The target was a bacterial BrnT family toxin.

Target sequence: MARARFEWDSKKDEGNPEKHGVSFARAQFAFADPHRVIAEDIQHSSDERRHYCFGWVDGGILTVRFTFRNDVIRIFGAGYWRKGRRIYERENKIHRRASRRPQGYS

Starting nanobody (VHH) binder, numbered sequentially along the chain: EVQLLESGGGEVQPGGSLRLSCAASGFTVSDSLMSWYRQAPGKQREWVSTISRGGDTAYAESVKGRFTISRDNAKNTLYLQMSSLRAEDTAVYYCAKLHLGYVGGRIRGFDYWGQGTLVTVKP

Co-folded model of the target and the binder:
Amino acid sequence: MARARFEWDSKKDEGNPEKHGVSFARAQFAFADPHRVIAEDIQHSSDERRHYCFGWVDGGILTVRFTFRNDVIRIFGAGYWRKGRRIYERENKIHRRASRRPQGYS
Amino acid sequence: EVQLLESGGGEVQPGGSLRLSCAASGFTVSDSLMSWYRQAPGKQREWVSTISRGGDTAYAESVKGRFTISRDNAKNTLYLQMSSLRAEDTAVYYCAKLHLGYVGGRIRGFDYWGQGTLVTVKP
Repeated sequence: MARARFEWDSKKDEGNPEKHGVSFARAQFAFADPHRVIAEDIQHSSDERRHYCFGWVDGGILTVRFTFRNDVIRIFGAGYWRKGRRIYERENKIHRRASRRPQGYS
Repeated sequence: EVQLLESGGGEVQPGGSLRLSCAASGFTVSDSLMSWYRQAPGKQREWVSTISRGGDTAYAESVKGRFTISRDNAKNTLYLQMSSLRAEDTAVYYCAKLHLGYVGGRIRGFDYWGQGTLVTVKP
């Protein structure tokens, strides 16, 4: 059974807030967005598949990079970026009936 | 089988308080990302609060300072303590557990949802 268990490399996490404005502990909350979008990075030749989760965190649409194995979500990157926001908006057909207006949280 | 059973809803005057409960079975609440959502009549479902496995919490701006998410691991139960209630808090409240799994070789996210408990804050 898949559990929403999260892990990450503490050294990568320590640098992420300065570079991208978000910690991995905060990034896990993208998965709580009911309108989150999960997509695969279909780059070839790897036996470890990489994914994105796009979701609202702290007032913006966050892109979270993760792998999923043995029911564990391993975050290895997170940042606010325009391409992820566009994907989120397209997949949710951003208009009043198709989605709620996302709100910041803390 | 995962089951989530919300309770504790009811009618309350503005400024009042309620505590919602979500009894869980088929999984351990403290091992999961657990959330509360709400849906008012004619509106889209809205995120309210989340507690992580590590105990970190997050709240929608509209409820921050008024609502508190918590859990009781011995009872395998998630809670939402609501105070300073307003008419706009009227909604059906749902607890939810995130589930990720492979479907057709792709990762997809699904939430397990309870049936909801109605909170009505009088105008």

All structures and outcomes described here are predictions from a structural model, plausible but untested by experiment.

## Trial 1: p.Ile107Arg

In the binder's CDR3, Ile107 rested against target His51 and Phe68. When p.Ile107Arg was introduced, the modelled interface deteriorated severely, and the starting design remained the parent sequence. The variant could not be placed reliably on the target, so its contacts were unknown. A long, positively charged side chain was probably ill suited to this aromatic patch.

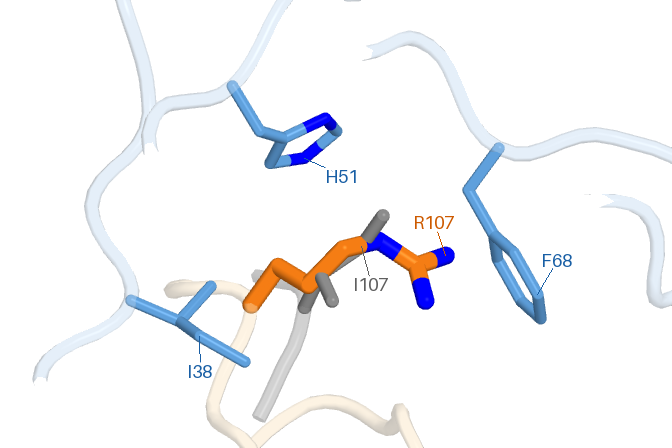
The p.Ile107Arg edit, with the old side chain in gray, the new one in orange, and target Ile38, His51 and Phe68 in blue. In every panel, a dashed line is a polar contact in that particular model; a bond that most other predictions lack is treated as absent in the text.

## Trial 2: p.Ala58Leu

The edit p.Ala58Leu enlarged a CDR2 residue that lay against target Phe29. It was predicted to destabilize the complex and was discarded. The leucine still met Phe29, but binder Leu33 lost contact with target Phe29 and Phe31. Crowding around Phe29 is a possible cause, although the contacts alone do not establish it.

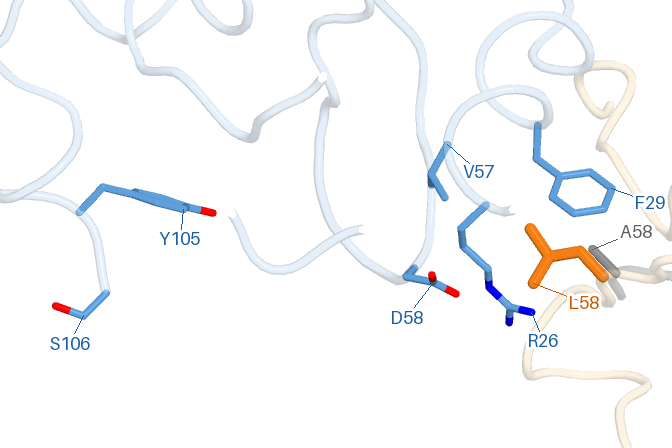
The p.Ala58Leu edit among target residues including Arg26, Phe29 and Tyr105.

## Trial 3: p.Tyr102Asp

Binder Tyr102, in CDR3, leaned on target Phe68 and hydrogen-bonded to its backbone. With p.Tyr102Asp the modelled interface was about as good as before, and the parent sequence was retained. Aspartate only grazed Phe68, suggesting that the tyrosine's interactions were dispensable. Binder Leu33 again parted from target Phe29 and Phe31, so that loss alone was unlikely to explain the preceding result.

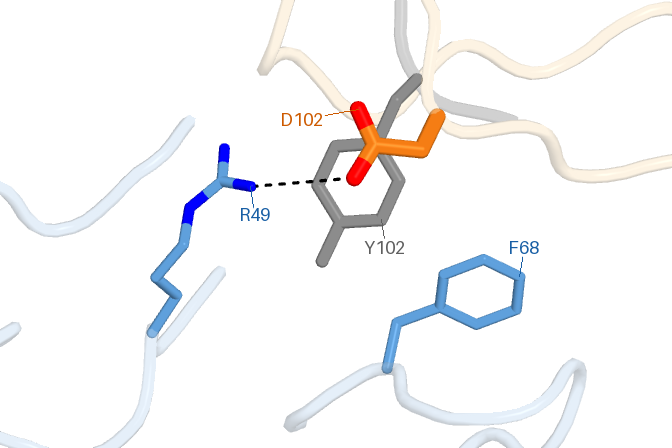
The p.Tyr102Asp edit beside target Arg49 and Phe68.

## Trial 4: p.Ile107Leu

The edit p.Ile107Leu exchanged the CDR3 isoleucine touching target His51 and Phe68 for its isomer. The modelled interface improved, and this variant became the parent sequence. Leucine kept those partners and also reached target Ile38 and Phe66, probably because branching farther from the backbone suited this largely nonpolar patch. Elsewhere, binder Tyr102 gained contact with target Arg49 and lost its hydrogen bond to Phe68, while binder Leu100 left target Phe31.

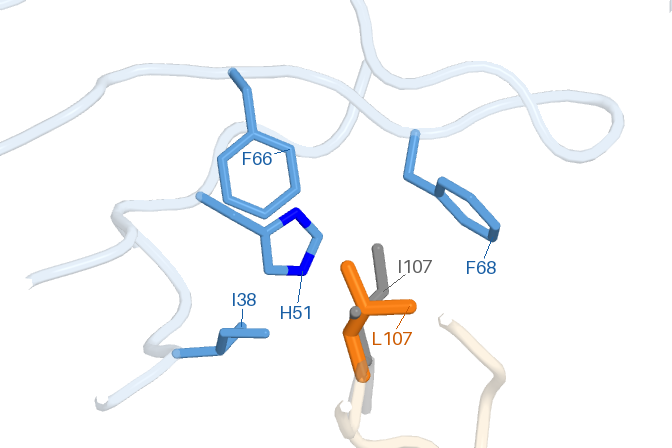
The p.Ile107Leu edit with target Ile38, His51, Phe66 and Phe68.

## Trial 5: p.Thr57Gln

The backbone of binder Thr57, in CDR2, formed a hydrogen bond with target Arg26. Predicted stability was essentially unaffected by p.Thr57Gln, which was not kept. Glutamine made the same bond, and binder Leu100 regained target Phe31. An interaction made through the main chain presumably depended little on the side chain.

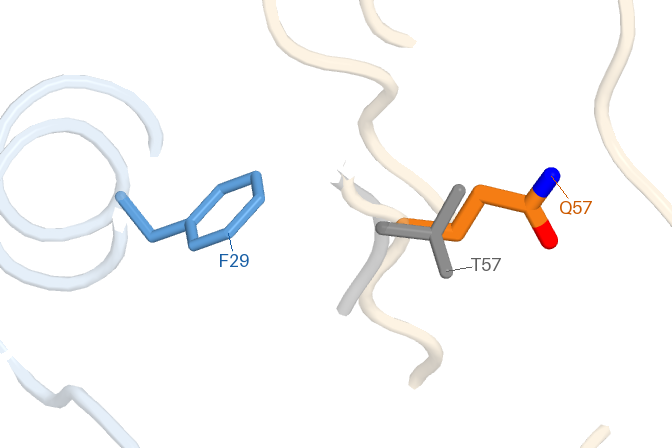
The p.Thr57Gln edit near target Phe29.

## Trial 6: p.Asp31Trp

In CDR1, p.Asp31Trp placed a large aromatic residue where aspartate had contacted target Arg3. The modelled interface neither improved nor deteriorated, so aspartate stayed. Tryptophan made only glancing contact with target Arg5, apparently finding nowhere to bury its ring.

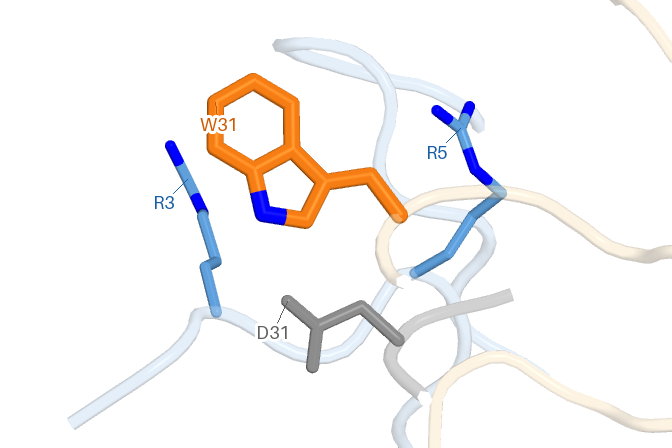
The p.Asp31Trp edit beside target Arg3 and Arg5.

## Trial 7: p.Arg108Lys

Binder Arg108, in CDR3, merely brushed target Ile38. The conservative edit p.Arg108Lys made no appreciable difference to predicted stability and was set aside. Lysine preserved both the positive charge and the faint contact, which probably left the target facing much the same surface.

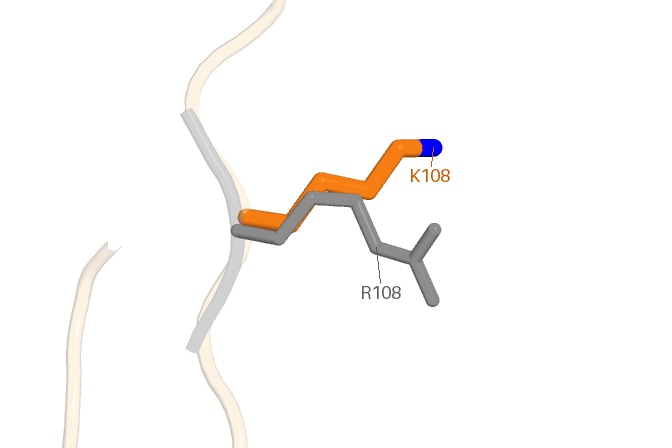
The p.Arg108Lys edit, with no target residue near enough to be shown.

## Trial 8: p.Leu33Ala

The edit p.Leu33Ala shortened a CDR1 side chain seated against target Phe6, Phe29 and Phe31. The modelled interface deteriorated, and leucine was retained. Alanine scarcely reached Phe6, the binder shifted on the target, and binder Leu100 lost target Phe66. Leucine's nonpolar bulk likely helped both to cover these aromatic rings and to hold the binder in position.

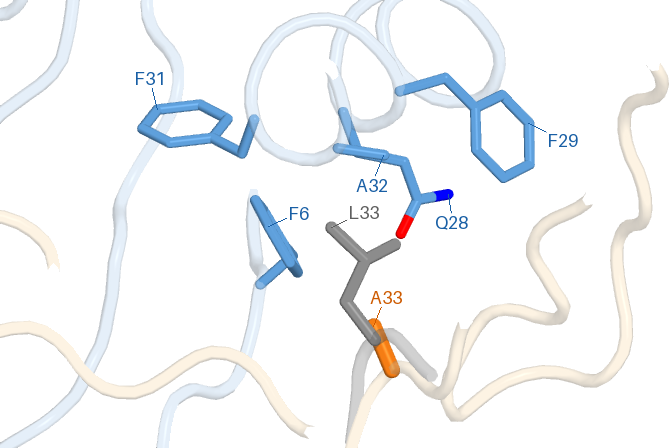
The p.Leu33Ala edit with target Phe6, Gln28, Phe29, Phe31 and Ala32.

## Trial 9: p.Ser52Thr

Binder Ser52, in CDR2, sat against Phe29 on a target helix. Adding a methyl group through p.Ser52Thr was predicted to stabilize the complex, and the edit entered the parent sequence. Threonine contacted target Gln28 as well as Phe29. Binder Leu98 gained target Phe6 and binder Leu100 recovered target Phe31, although binder Leu33 lost Phe29 and Phe31. The benefit may have come from fuller coverage of the helix, from this wider repacking, or from both.

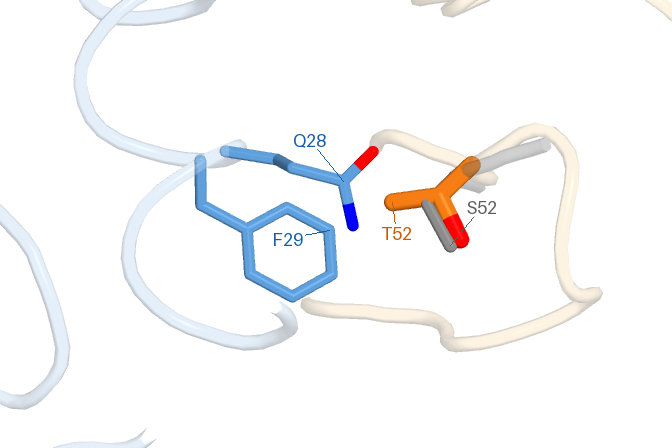
The p.Ser52Thr edit beside target Gln28 and Phe29.

## Trial 10: p.Arg53Ser

The edit p.Arg53Ser replaced a CDR2 arginine that had no persistent partner on the target. The result was an improved modelled interface, and the edit was carried forward. The binder settled into a different position, with its new serine against target Arg5. Binder Asp31 formed a backbone-to-backbone hydrogen bond with target Ala4, binder Asp56 hydrogen-bonded to target Gln28, and binder Leu33 moved from target Gln28 to Ala32. In exchange, binder Trp47 left target Pro34, and binder Thr57 lost its bond to target Arg26. Removing a bulky positive residue near target Arg5 plausibly eased repulsion or crowding, which suggests that a residue can matter without making steady contacts.

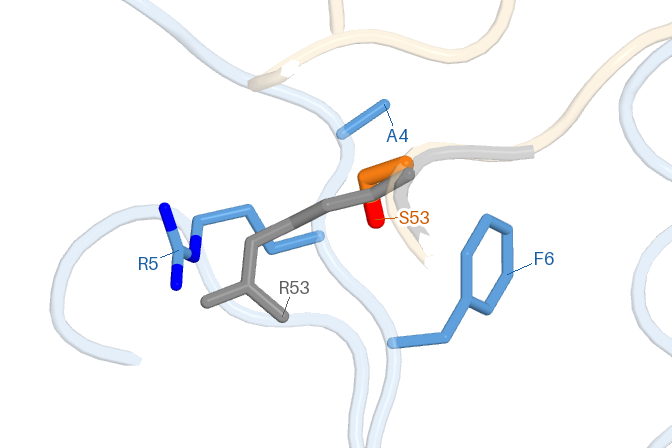
The p.Arg53Ser edit with target Ala4, Arg5 and Phe6, the previous binder superimposed on the new pose.

## Trial 11: p.Leu98Phe

Binder Leu98, in CDR3, contacted target Ala4 and Phe31. After p.Leu98Phe, predicted stability stayed level, and the parent sequence stood. Phenylalanine kept those partners and added target Arg36, but binder Leu100 lost target Phe31 and Ile38, and binder Phe110 lost target Ser106. The larger ring's gains may have been cancelled by these losses.

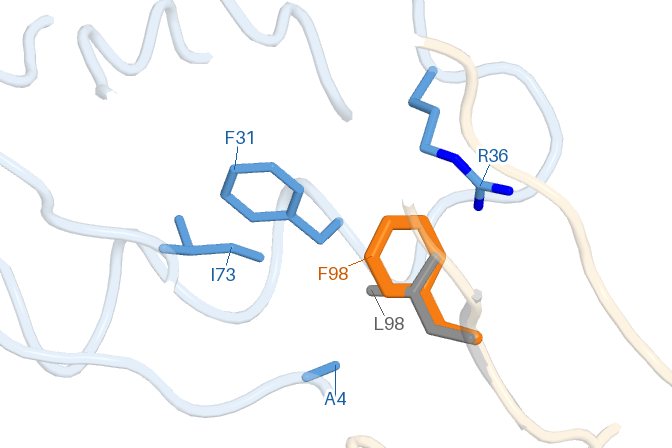
The p.Leu98Phe edit with target Ala4, Phe31, Arg36 and Ile73.

## Trial 12: p.Leu107Tyr

The edit p.Leu107Tyr altered the CDR3 leucine lying among target Ile38, His51, Phe66 and Phe68. It destabilized the modelled complex and was rejected. Tyrosine held all of these except Ile38, while binder Leu100 lost target Ile38, Phe66 and Phe68. The rigid, hydroxyl-bearing ring probably displaced Leu100 from their shared patch. Taken with the isoleucine and arginine variants, this pointed to a site selective for both aliphatic character and shape.

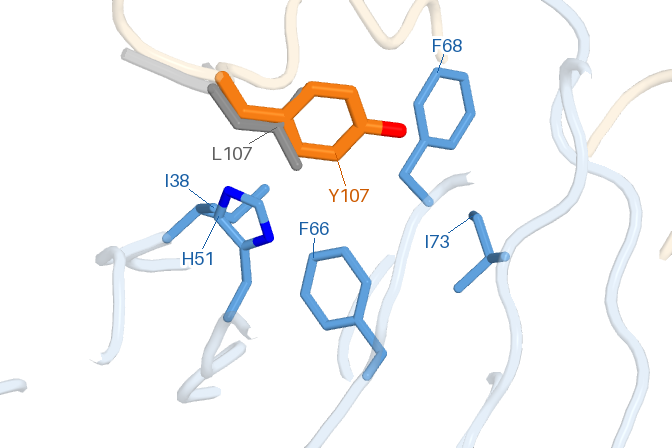
The p.Leu107Tyr edit with target Ile38, His51, Phe66, Phe68 and Ile73.

## Trial 13: p.Asp111Ser

Binder Asp111, in CDR3, formed a salt bridge with target Arg36. The edit p.Asp111Ser was predicted to be neutral and was not adopted. Serine hardly reached Arg36, but new hydrogen bonds joined the backbone of binder Gly109 to that arginine and binder Thr52 to target Gln28. These may have offset the missing bridge, along with the contacts lost by binder Leu33 and Phe110.

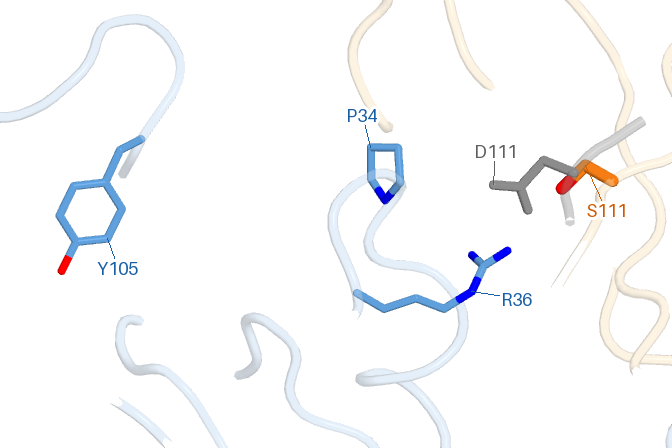
The p.Asp111Ser edit near target Pro34, Arg36 and Tyr105.

## Trial 14: p.Tyr102Glu

With p.Tyr102Glu, an acidic residue replaced the CDR3 tyrosine, which by then lay against target Arg49. The modelled interface held steady, and tyrosine was kept. Glutamate formed a salt bridge with Arg49, while binder Thr52 bonded to target Gln28 and binder Phe110 left target Ser106. Charge pairs often barely repay the cost of shedding water, which could explain the lack of benefit.

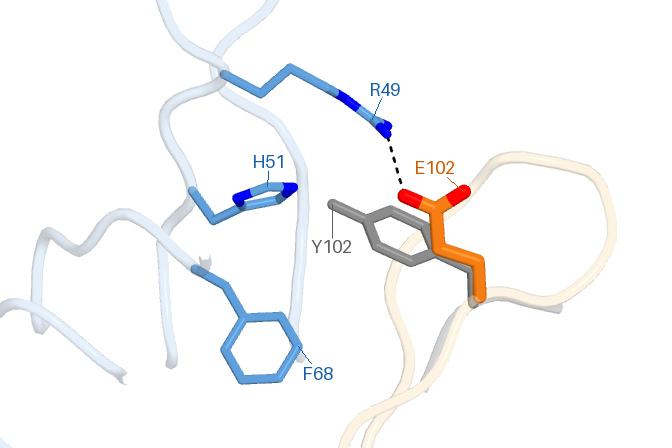
The p.Tyr102Glu edit with target Arg49, His51 and Phe68.

## Trial 15: p.Gly26Gln

Binder Gly26, in CDR1, made marginal contact with target Met1. The modelled complex was neither stabilized nor destabilized by p.Gly26Gln, and the edit was dropped. Glutamine found no lasting partner, and binder Phe110 lost target Ser106. The position was probably too peripheral to matter.

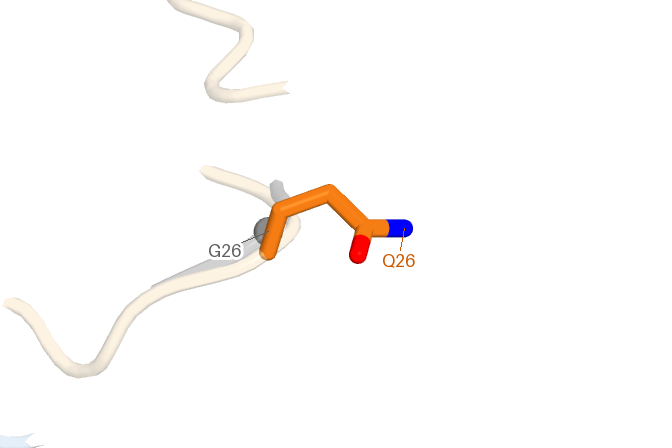
The p.Gly26Gln edit, with no target residue within drawing range.

## Trial 16: p.Ser32Phe

The edit p.Ser32Phe enlarged a CDR1 residue that lightly touched target Ala4. Predicted stability was comparable to that of the parent sequence, which was retained. Phenylalanine lay against target Arg5, but binder Ser53 lost that contact and binder Asp31 lost its backbone bond to Ala4. Binder Leu33 moved from target Ala32 back to Gln28, and binder Trp47 regained target Pro34. One set of contacts seemed to replace another of similar value.

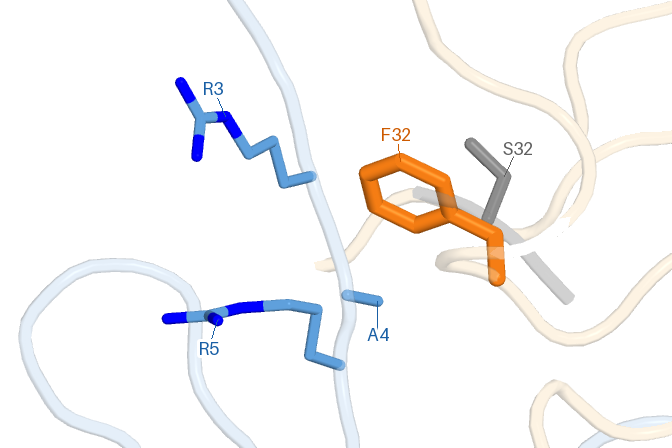
The p.Ser32Phe edit beside target Arg3, Ala4 and Arg5.

## Trial 17: p.Asp31Ser

Binder Asp31, in CDR1, contacted target Arg3 and shared a backbone hydrogen bond with target Ala4. No clear change in predicted stability followed p.Asp31Ser, so it was not carried forward. Serine only skimmed target Arg3 and Arg5, binder Thr52 bonded to target Gln28, and binder Phe110 lost target Ser106. As with tryptophan, the result suggested a tolerant position.

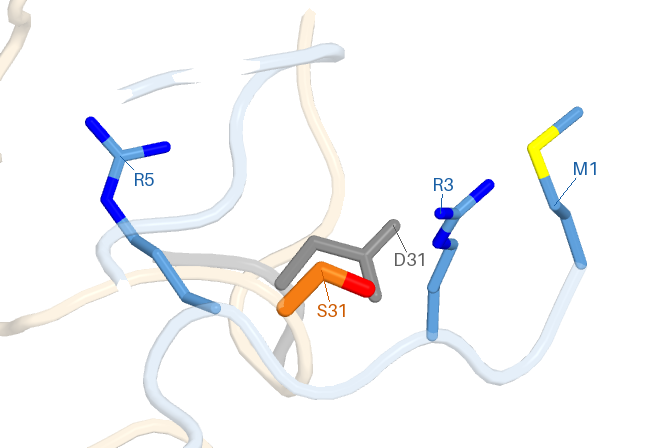
The p.Asp31Ser edit near target Met1, Arg3 and Arg5.

## Trial 18: p.Phe110Gly

The edit p.Phe110Gly removed a CDR3 ring that rested on target Ser106. The modelled interface fared about equally well, and the parent sequence was unchanged. The glycine backbone hydrogen-bonded to target Arg36, and binder Thr52 bonded to target Gln28. The ring's contact, lost in several other neutral trials, probably contributed little.

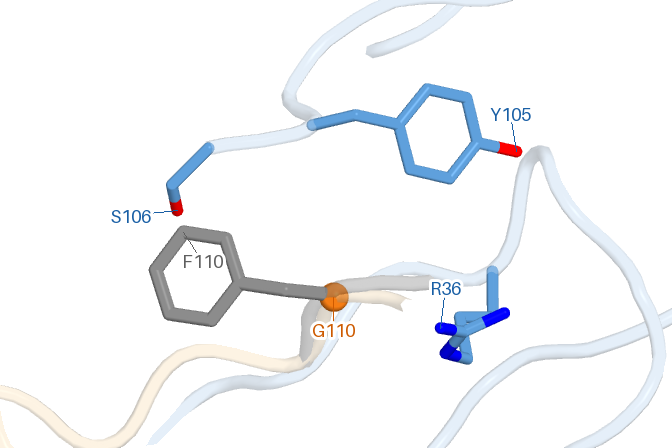
The p.Phe110Gly edit with target Arg36, Tyr105 and Ser106.

## Predicted preferences of the target

The best design combined p.Ser52Thr, p.Arg53Ser and p.Ile107Leu. Its interface was modelled with confidence and was greatly improved over that of the starting design.

Final sequence: EVQLLESGGGEVQPGGSLRLSCAASGFTVSDSLMSWYRQAPGKQREWVSTITSGGDTAYAESVKGRFTISRDNAKNTLYLQMSSLRAEDTAVYYCAKLHLGYVGGRLRGFDYWGQGTLVTVKP

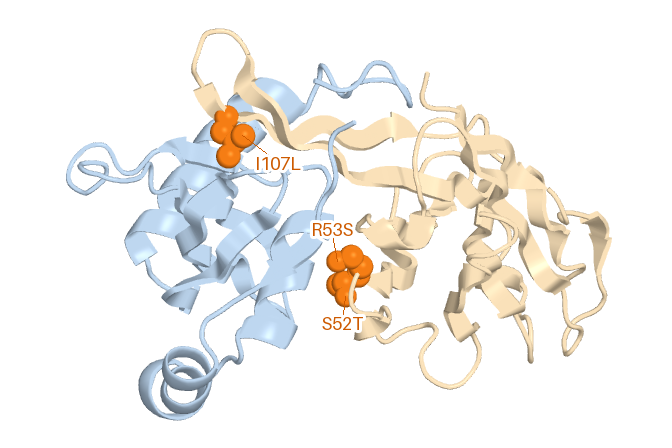
The final complex, with the target in pale blue, the binder in pale orange and side chains differing from the start as orange spheres.

The predictions favored nonpolar side chains of moderate size against the target's aromatic surface. Binder Leu100 and Leu107 shared the patch around target Ile38, Phe66 and Phe68, and at position 107 leucine was preferred to isoleucine, tyrosine and especially arginine. Binder Leu33, facing target Phe6 and Ala32, needed more bulk than alanine offered, while position 98 accepted leucine or phenylalanine.

In CDR2, the predictions favored compact residues: threonine over serine at 52 and alanine over leucine at 58, both against target Phe29, and serine over arginine at 53, beside target Arg5. Binder Tyr37, Thr50 and Asp56 also lined the interface but, like Leu100, were never varied.

The edits tried at binder positions 26, 31, 32, 57, 102, 108, 110 and 111 made little predicted difference, even when a salt bridge was made or broken. Overall, the predictions favored preserving the leucine packing and avoiding a positive charge or large ring at 107, truncation at 33, added bulk at 58 and arginine at 53.